How can a small helical protein grip a surface crowded with flexible, positively charged side chains? This site on bacterial heat shock protein 15 mixes lysines and arginines with exposed loop backbone, a tryptophan and a proline. A binder must offer the polar groups partners that compete with water while also finding nonpolar surface to cover.

The target sequence: MTLPESGLRIDKWLWAARFYKTRQLAIKALNSRQISINKANLKPASIVRLGDIVRIKRGDHEMSVQVLGISDKRGPAKLAQQLYNETQDSVEKREKLRLQIEMQPRIETDHKKPDRRKIRDSRSFKRNG

The starting minibinder, 83 residues long: SEILDKFNELNDILDEAVSKVEKAKKNPSKRKELREEIIRLGERFMEIAKELISMLTPEERKLYLEDLIEIRIDIMELAEALQ

Predicted complex (target, then binder):
């Protein structure tokens, strides 16, 4: 097993780090421009190296992680978590967004309509918040 | 390690099952055939999973078991998607 100068194809790394369940899903995300380093979109065969900051778009949110390890093997979650660390800036942005959502006590009603005093649908309660 | 290699074989089976679902979307006339292939992938998964489990210590089993169950369920759901 020889990794060229501590680099690995980004599609394998994303899979090994458990950001995607299959390599095909990682490849789809790369082809849909969901993954970048330094604002450059990556192709599945693009190489990542130790220390790179990878931005991963997850739905409406973006997560930035620093590459701490290179492995072409996918292990259980505990081992995979050793391959990266989320940047502090990324953590702070997610926490700020989470607090904003929690301070909007909407438990729903925006789709059916704002008059919350009426009704609270339990299905909507777990939803699109 | 041999344990990680076997575990990666199981992950590759899931990837292959996903590929067959994508082929079925592009070729509806082969939907039934591809579903049967995914079912056979599930059988092969179980054979390899038994081998892997036999190689694990009790503590290693705690690390892998939940993932193994999840992958098996995912393969079954992919087959059901082509039903």
């Amino acid at each position: 097993m020889t990794l060229p100068e501590s680099g690995l194809r980004i599609d394998k790394w994303l899979w090994a780090a458990r950001f995607y369940k299959t390599r095909q899903l990682a490849i789809k995300a790369l082809n849909s421009r969901q993954i970048s380093i330094n604002k450059a979109n990556l192709k599945p065969a693009s190489i990542v190296r130790l220390g790179d900051i990878v931005r991963i778009k997850r739905g409406d949110h973006e997560m930035s992680v620093q590459v701490l390890g290179i492995s072409d093997k996918r292990g259980p979650a505990k081992l995979a978590q050793q391959l990266y660390n989320e940047t502090q800036d990324s953590v702070e942005k997610r926490e700020k967004l989470r607090l904003q959502i929690e301070m909007q006590p909407r438990i729903e009603t925006d789709h059916k309509k704002p008059d919350r005093r009426k009704i609270r649908d339990s299905r909507s309660f777990k939803r699109n918040g | 390690s041999e344990i990680l290699d076997k575990f990666n074989e199981l992950n590759d089976i899931l990837d292959e099952a996903v590929s067959k679902v994508e082929k079925a979307k592009k070729n509806p006339s082969k939907r039934k055939e591809l579903r049967e292939e995914i079912i056979r992938l599930g059988e092969r998964f179980m054979e390899i999973a038994k081998e892997l489990i036999s190689m694990l210590t009790p503590e290693e089993r705690k690390l892998y078991l939940e993932d193994l169950i999840e992958i098996r369920i995912d393969i079954m759901e992919l087959a059901e998607a082509l039903q």

All structures and binding outcomes here are computed, and none has been checked by experiment. The binder meets the site with helices 1 and 3. Residues are the binder's unless marked as the target's, and each variant is compared with the parent sequence, the best design so far.

F7Y/E16R/S19N alters helix 1, where F7 rests on target R74 and G75, E16 has no steady partner, and S19 grazes target Q24. Is this variant predicted to bind at least as well as the parent sequence? No, it falls short. It has no reliable modelled pose, so contacts cannot explain the loss, and no single replacement can be blamed.

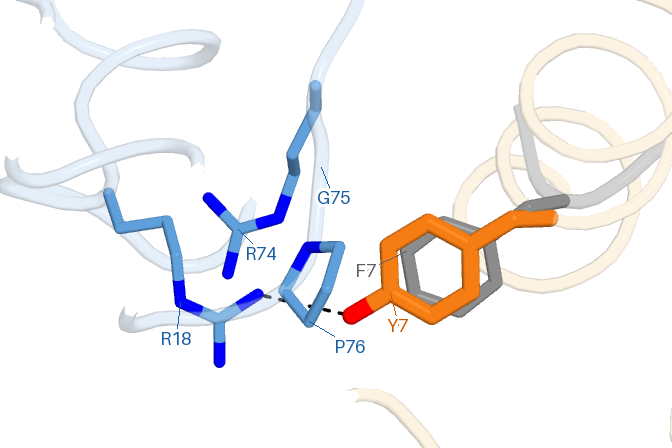
F7Y is shown with the old side chain in gray, the new one in orange, and target R18, R74, G75 and P76 in blue. The close-ups each come from a single predicted structure, whose polar contacts are dashed; only those that persist from model to model count as bonds in the text.

N8D puts a charge on helix 1, where N8 lies against target K73 and hydrogen-bonds to the backbone of target R74. Is predicted binding worse? Yes, worse, and the binder's placement becomes uncertain. Aspartate lacks asparagine's hydrogen-bond donor, which may matter more here than attraction to nearby positive charges.

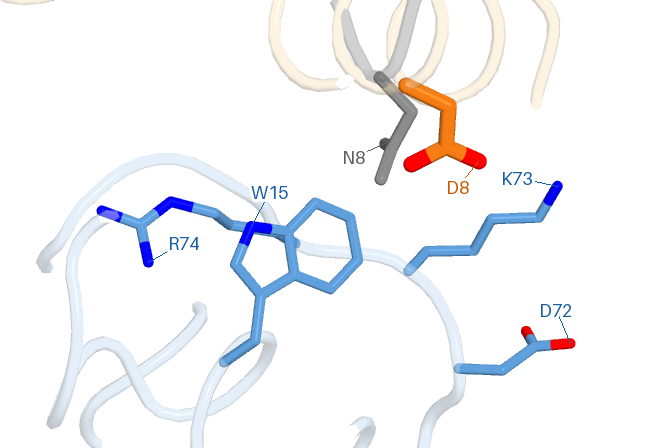
N8D is laid onto the parent's pose beside target W15, D72, K73 and R74.

L4W enlarges a helix 1 leucine that only brushes target K73, R74 and G75. Does it reduce the predicted affinity? Yes, affinity seems to decrease. No dependable pose emerges, so it is only a guess that the indole is too bulky beside this loop.

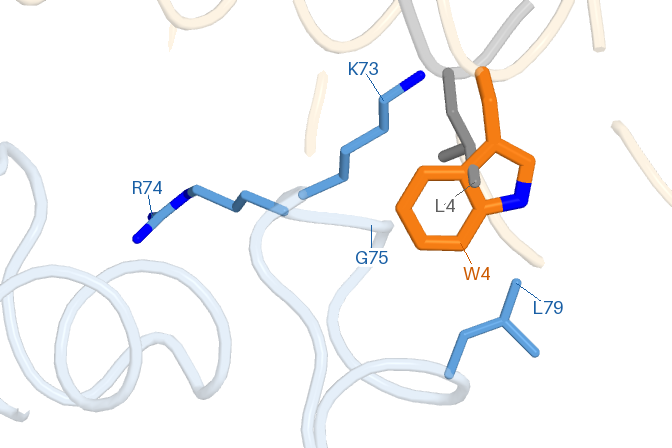
L4W appears with target K73, R74, G75 and L79.

L14M/E16R/E70D changes L14, which touches target T22, the unengaged E16, and E70 on helix 3, which forms a salt bridge with target K21. Is the variant expected to hold its own against the parent sequence? No, it does worse, with no trustworthy pose. A shorter acid might reach the lysine less easily, but the replacements cannot be separated.

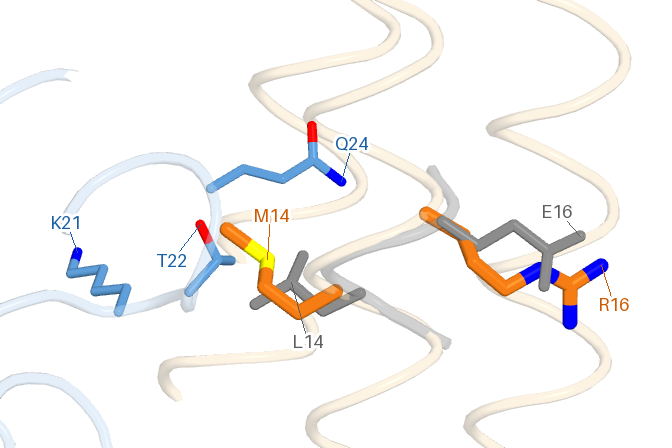
L14M and E16R are shown with target K21, T22 and Q24.

E22K/D67E changes salt-bridging residues on both helices: E22 pairs with target K28, and D67 with target R18. Is this a poorer binder in the model? Yes, it is, and its position is unresolved. Either the reversed charge near a lysine or the longer acid near an arginine could be responsible.

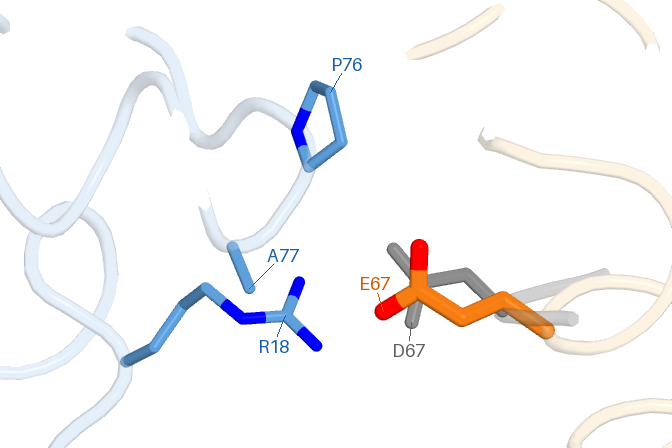
D67E is overlaid on the parent's pose near target R18, P76 and A77.

D5A/L14M/D15S lies along helix 1. D5 pairs with target K73, L14 touches target T22, and D15 sits against target T22 and Q24, hydrogen-bonding to the latter. Do these replacements lower the computed affinity? Yes, it appears to fall. There is no firm pose to inspect, though removing acids that face a basic surface is a plausible cause. The starting design remains the parent sequence.

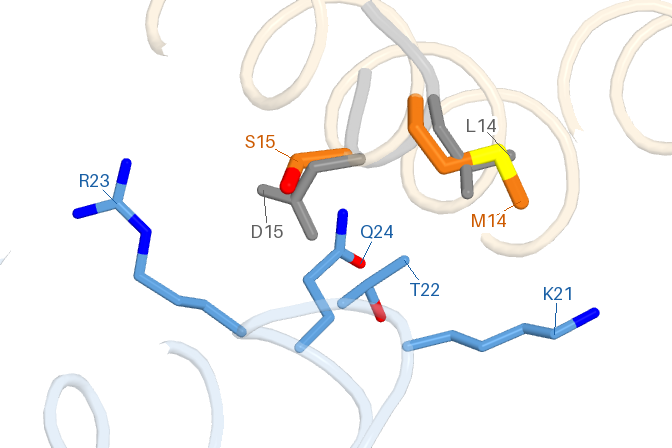
D15S and L14M are placed on the parent's pose with target K21, T22, R23 and Q24.

D12E/E22H lengthens D12, which has no steady contact, and replaces the helix 1 partner of target K28. Does predicted binding reach the level of the parent sequence? Yes, and far surpasses it. E12 now lies against target W15, and H22 hydrogen-bonds to target Q24. N8 and N11 gain hydrogen bonds to the backbone of target R74, and S19 bonds to target Q24, while L14 leaves target T22 and D15 loses its backbone-mediated bonds with target Q24. The helix may sit better against the target loop, though neither replacement can take sole credit. Both are carried forward.

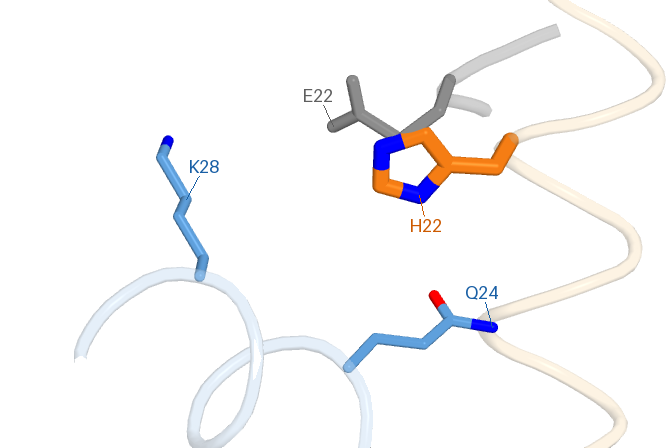
E22H is shown with target Q24 and K28.

D74E adds a methylene to a helix 3 acid that lies against target K21 and forms a salt bridge with it. Is the variant predicted to bind worse? Yes, far worse. E74 keeps both interactions, so the contacts do not explain the drop. The longer chain may pay in strain or lost flexibility to reach the same partner.

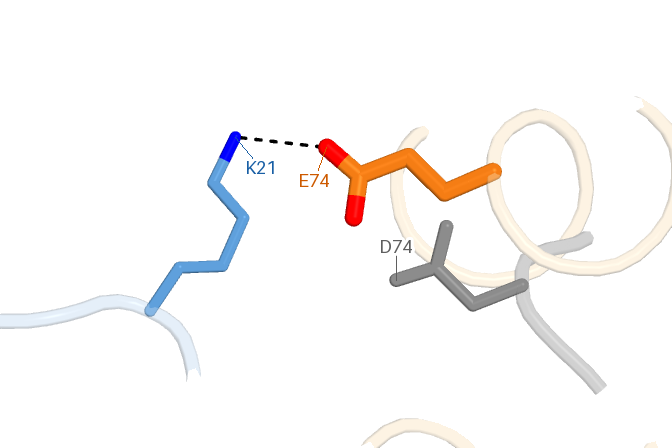
D74E appears beside target K21.

D15E makes the same extension on helix 1, where D15 now touches target T22 and R23 and hydrogen-bonds to the latter's backbone. Does it weaken modelled affinity? No, affinity seems to increase. E15 keeps those contacts and adds packing and a hydrogen bond with target W15, although V18 loses touch with target T22 and S19 loses its bond to target Q24. Here the extra length probably pays by reaching a new partner. D15E joins the parent sequence.

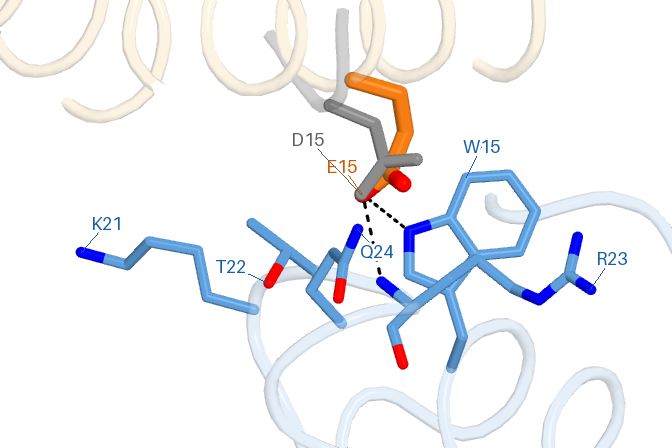
D15E is shown among target W15, K21, T22, R23 and Q24.

N11W replaces a helix 1 asparagine that sits against target W15 and R74, hydrogen-bonding to the arginine's side chain and backbone. Is it expected to bind at least as well as the parent sequence? Yes, it roughly matches it. W11 contacts target W15, R18 and R74 and hydrogen-bonds to the backbone of target G75. These contacts may simply offset the lost bonds. The parent sequence keeps N11.

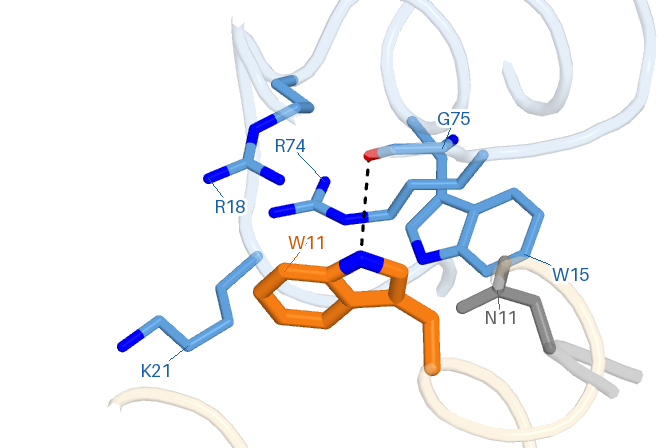
N11W appears with target W15, R18, K21, R74 and G75.

N11S/Y64V shrinks that same asparagine along with Y64, which rests on target P76 from helix 3. Is computed binding poorer? Yes, much poorer, and the binder cannot be placed with confidence. Smaller side chains at either position may leave the target loop poorly supported.

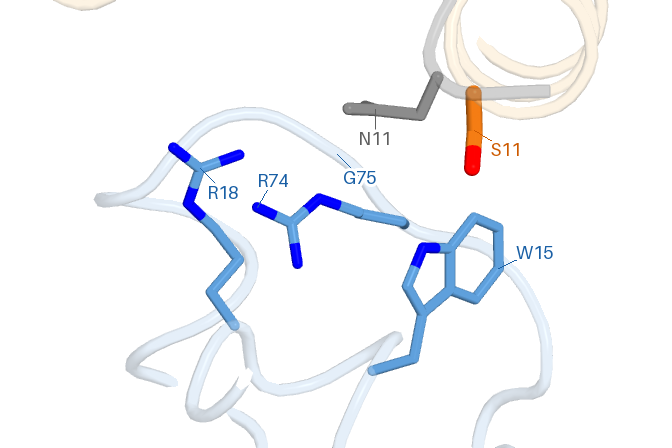
N11S is laid onto the parent's pose near target W15, R18, R74 and G75.

F7Y/N11W/I73A changes F7, now against target G75 and P76, N11 beside target W15 and R74, and I73, a helix 3 residue without steady target contact. Does the combination reduce predicted affinity? No, affinity seems to rise. Y7 hydrogen-bonds to target R18 and covers target R74, G75 and P76, while W11 meets target W15, K21 and R74. L14 regains target T22, but E12's packing and E15's hydrogen bond with target W15 are lost. Aromatic rings suit long cationic side chains, yet N11W alone makes little difference, so the gain probably involves Y7 or A73, perhaps together with W11. All three replacements are kept.

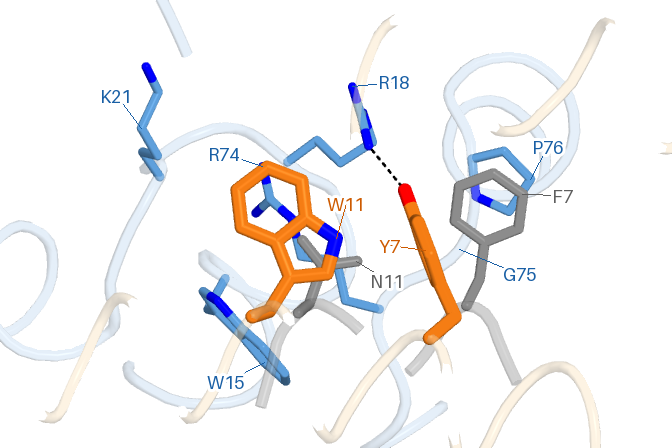
N11W and F7Y are shown with target W15, R18, K21, R74, G75 and P76.

L14A/D74G trims L14, which lies against target K21 and T22, and removes D74's salt bridge to that lysine. Is the variant a worse binder in the prediction? Yes, by a wide margin, with no credible pose. Lost packing, lost charge pairing and glycine's tendency to loosen a helix could each contribute.

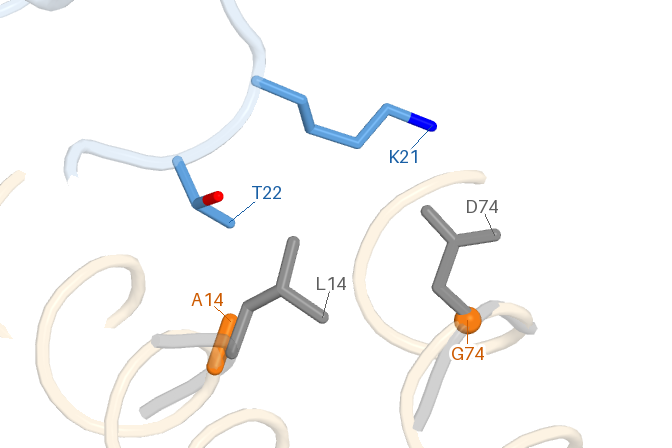
L14A and D74G are overlaid on the parent's pose beside target K21 and T22.

N8Y/W11E/S19A replaces the amide bonded to the backbone of target R74, the indole against target W15, K21 and R74, and a serine skimming target Q24. Does expected affinity drop? Yes, it seems to drop sharply. Y8 lies along target K73 to G75 without the hydrogen bond, E11 forms salt bridges with target R18 and R74, and A19 has no steady contact. The binder shifts, and D5 loses its bridge to target K73. The added charge pairs apparently cannot make up for what is lost.

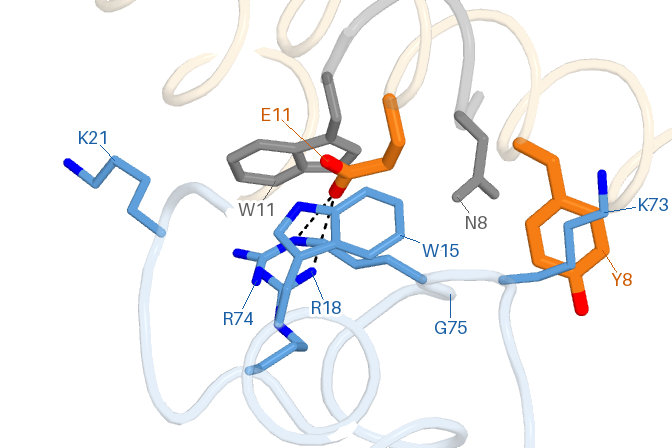
W11E and N8Y appear with target W15, R18, K21, K73, R74 and G75.

E12L/D67T removes the charge from E12, which only grazes target W15, and from D67, the partner of target R18. Is the variant predicted to keep pace with the parent sequence? No, it falls far behind. Neither new side chain holds a steady contact, and the binder moves, losing E70's bridge to target K21 and an E15 hydrogen bond to target Q24. D67 may anchor helix 3, although E12L could share the blame.

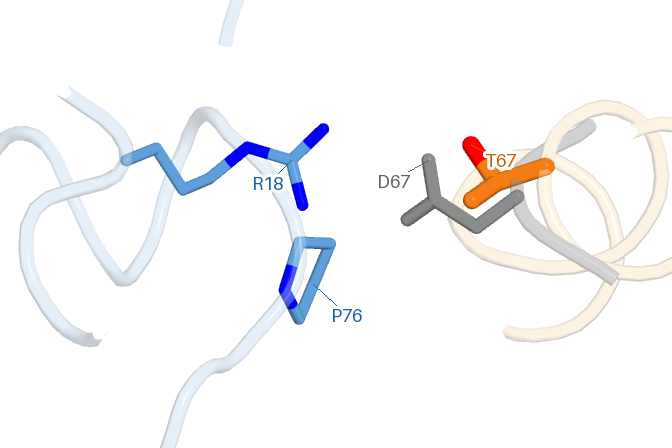
D67T is shown with target R18 and P76.

M76R adds a positive charge on helix 3, where M76 makes no lasting contact with the target. Is modelled binding worse? No, the two are comparable. The new arginine also finds no steady partner, which probably explains why it is tolerated. The parent sequence keeps M76.

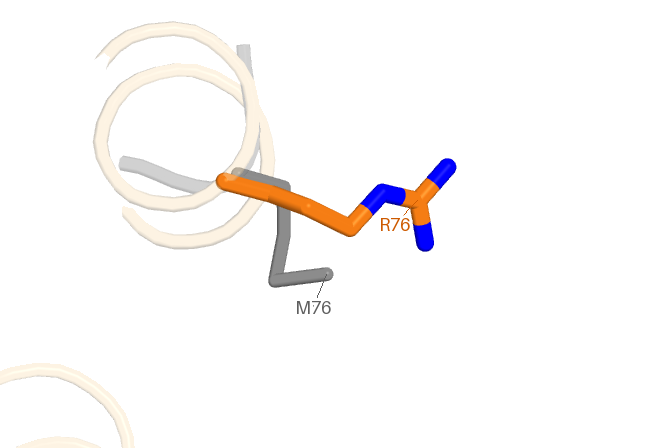
M76R is shown with no target residue near enough to draw.

The best design carries F7Y/N11W/D12E/D15E/E22H/I73A and is predicted to bind far better than the start, with a confidently modelled interface. Its sequence: SEILDKYNELWEILEEAVSKVHKAKKNPSKRKELREEIIRLGERFMEIAKELISMLTPEERKLYLEDLIEIRADIMELAEALQ

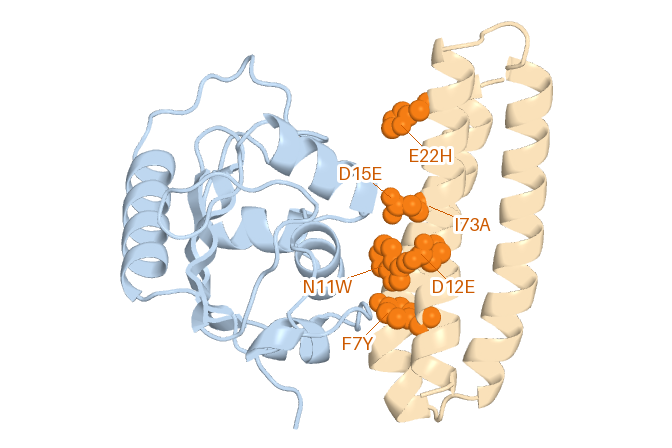
The whole final complex shows the target in pale blue and the binder in pale orange, with side chains that differ from the start as orange spheres.

The predictions favor aromatic and nonpolar packing bordered by well-placed acids. On helix 1, Y7 and W11 cover target R74 and its surroundings, though asparagine does about as well at 11 when that position alone changes. Position 8 suits a neutral amide that bonds to the target backbone, 14 a leucine against target K21 and T22, and 15 a glutamate reaching the backbone of target R23 and Q24. E12 and H22 are favored as a pair, although neither keeps a substantial contact in the final model.

On helix 3, L63 and Y64 supply nonpolar surface for target P76. Around these contacts, D5 pairs with target K73, D67 with target R18, and E70 and D74 with target K21. Length matters along with charge, since glutamate is preferred at 15 and aspartate at 74. The predictions argue against tryptophan at 4, aspartate at 8 and glutamate at 74. Less directly, because those replacements come in groups, they also discourage removing the paired acids or shrinking the side chains at 11, 14 and 64.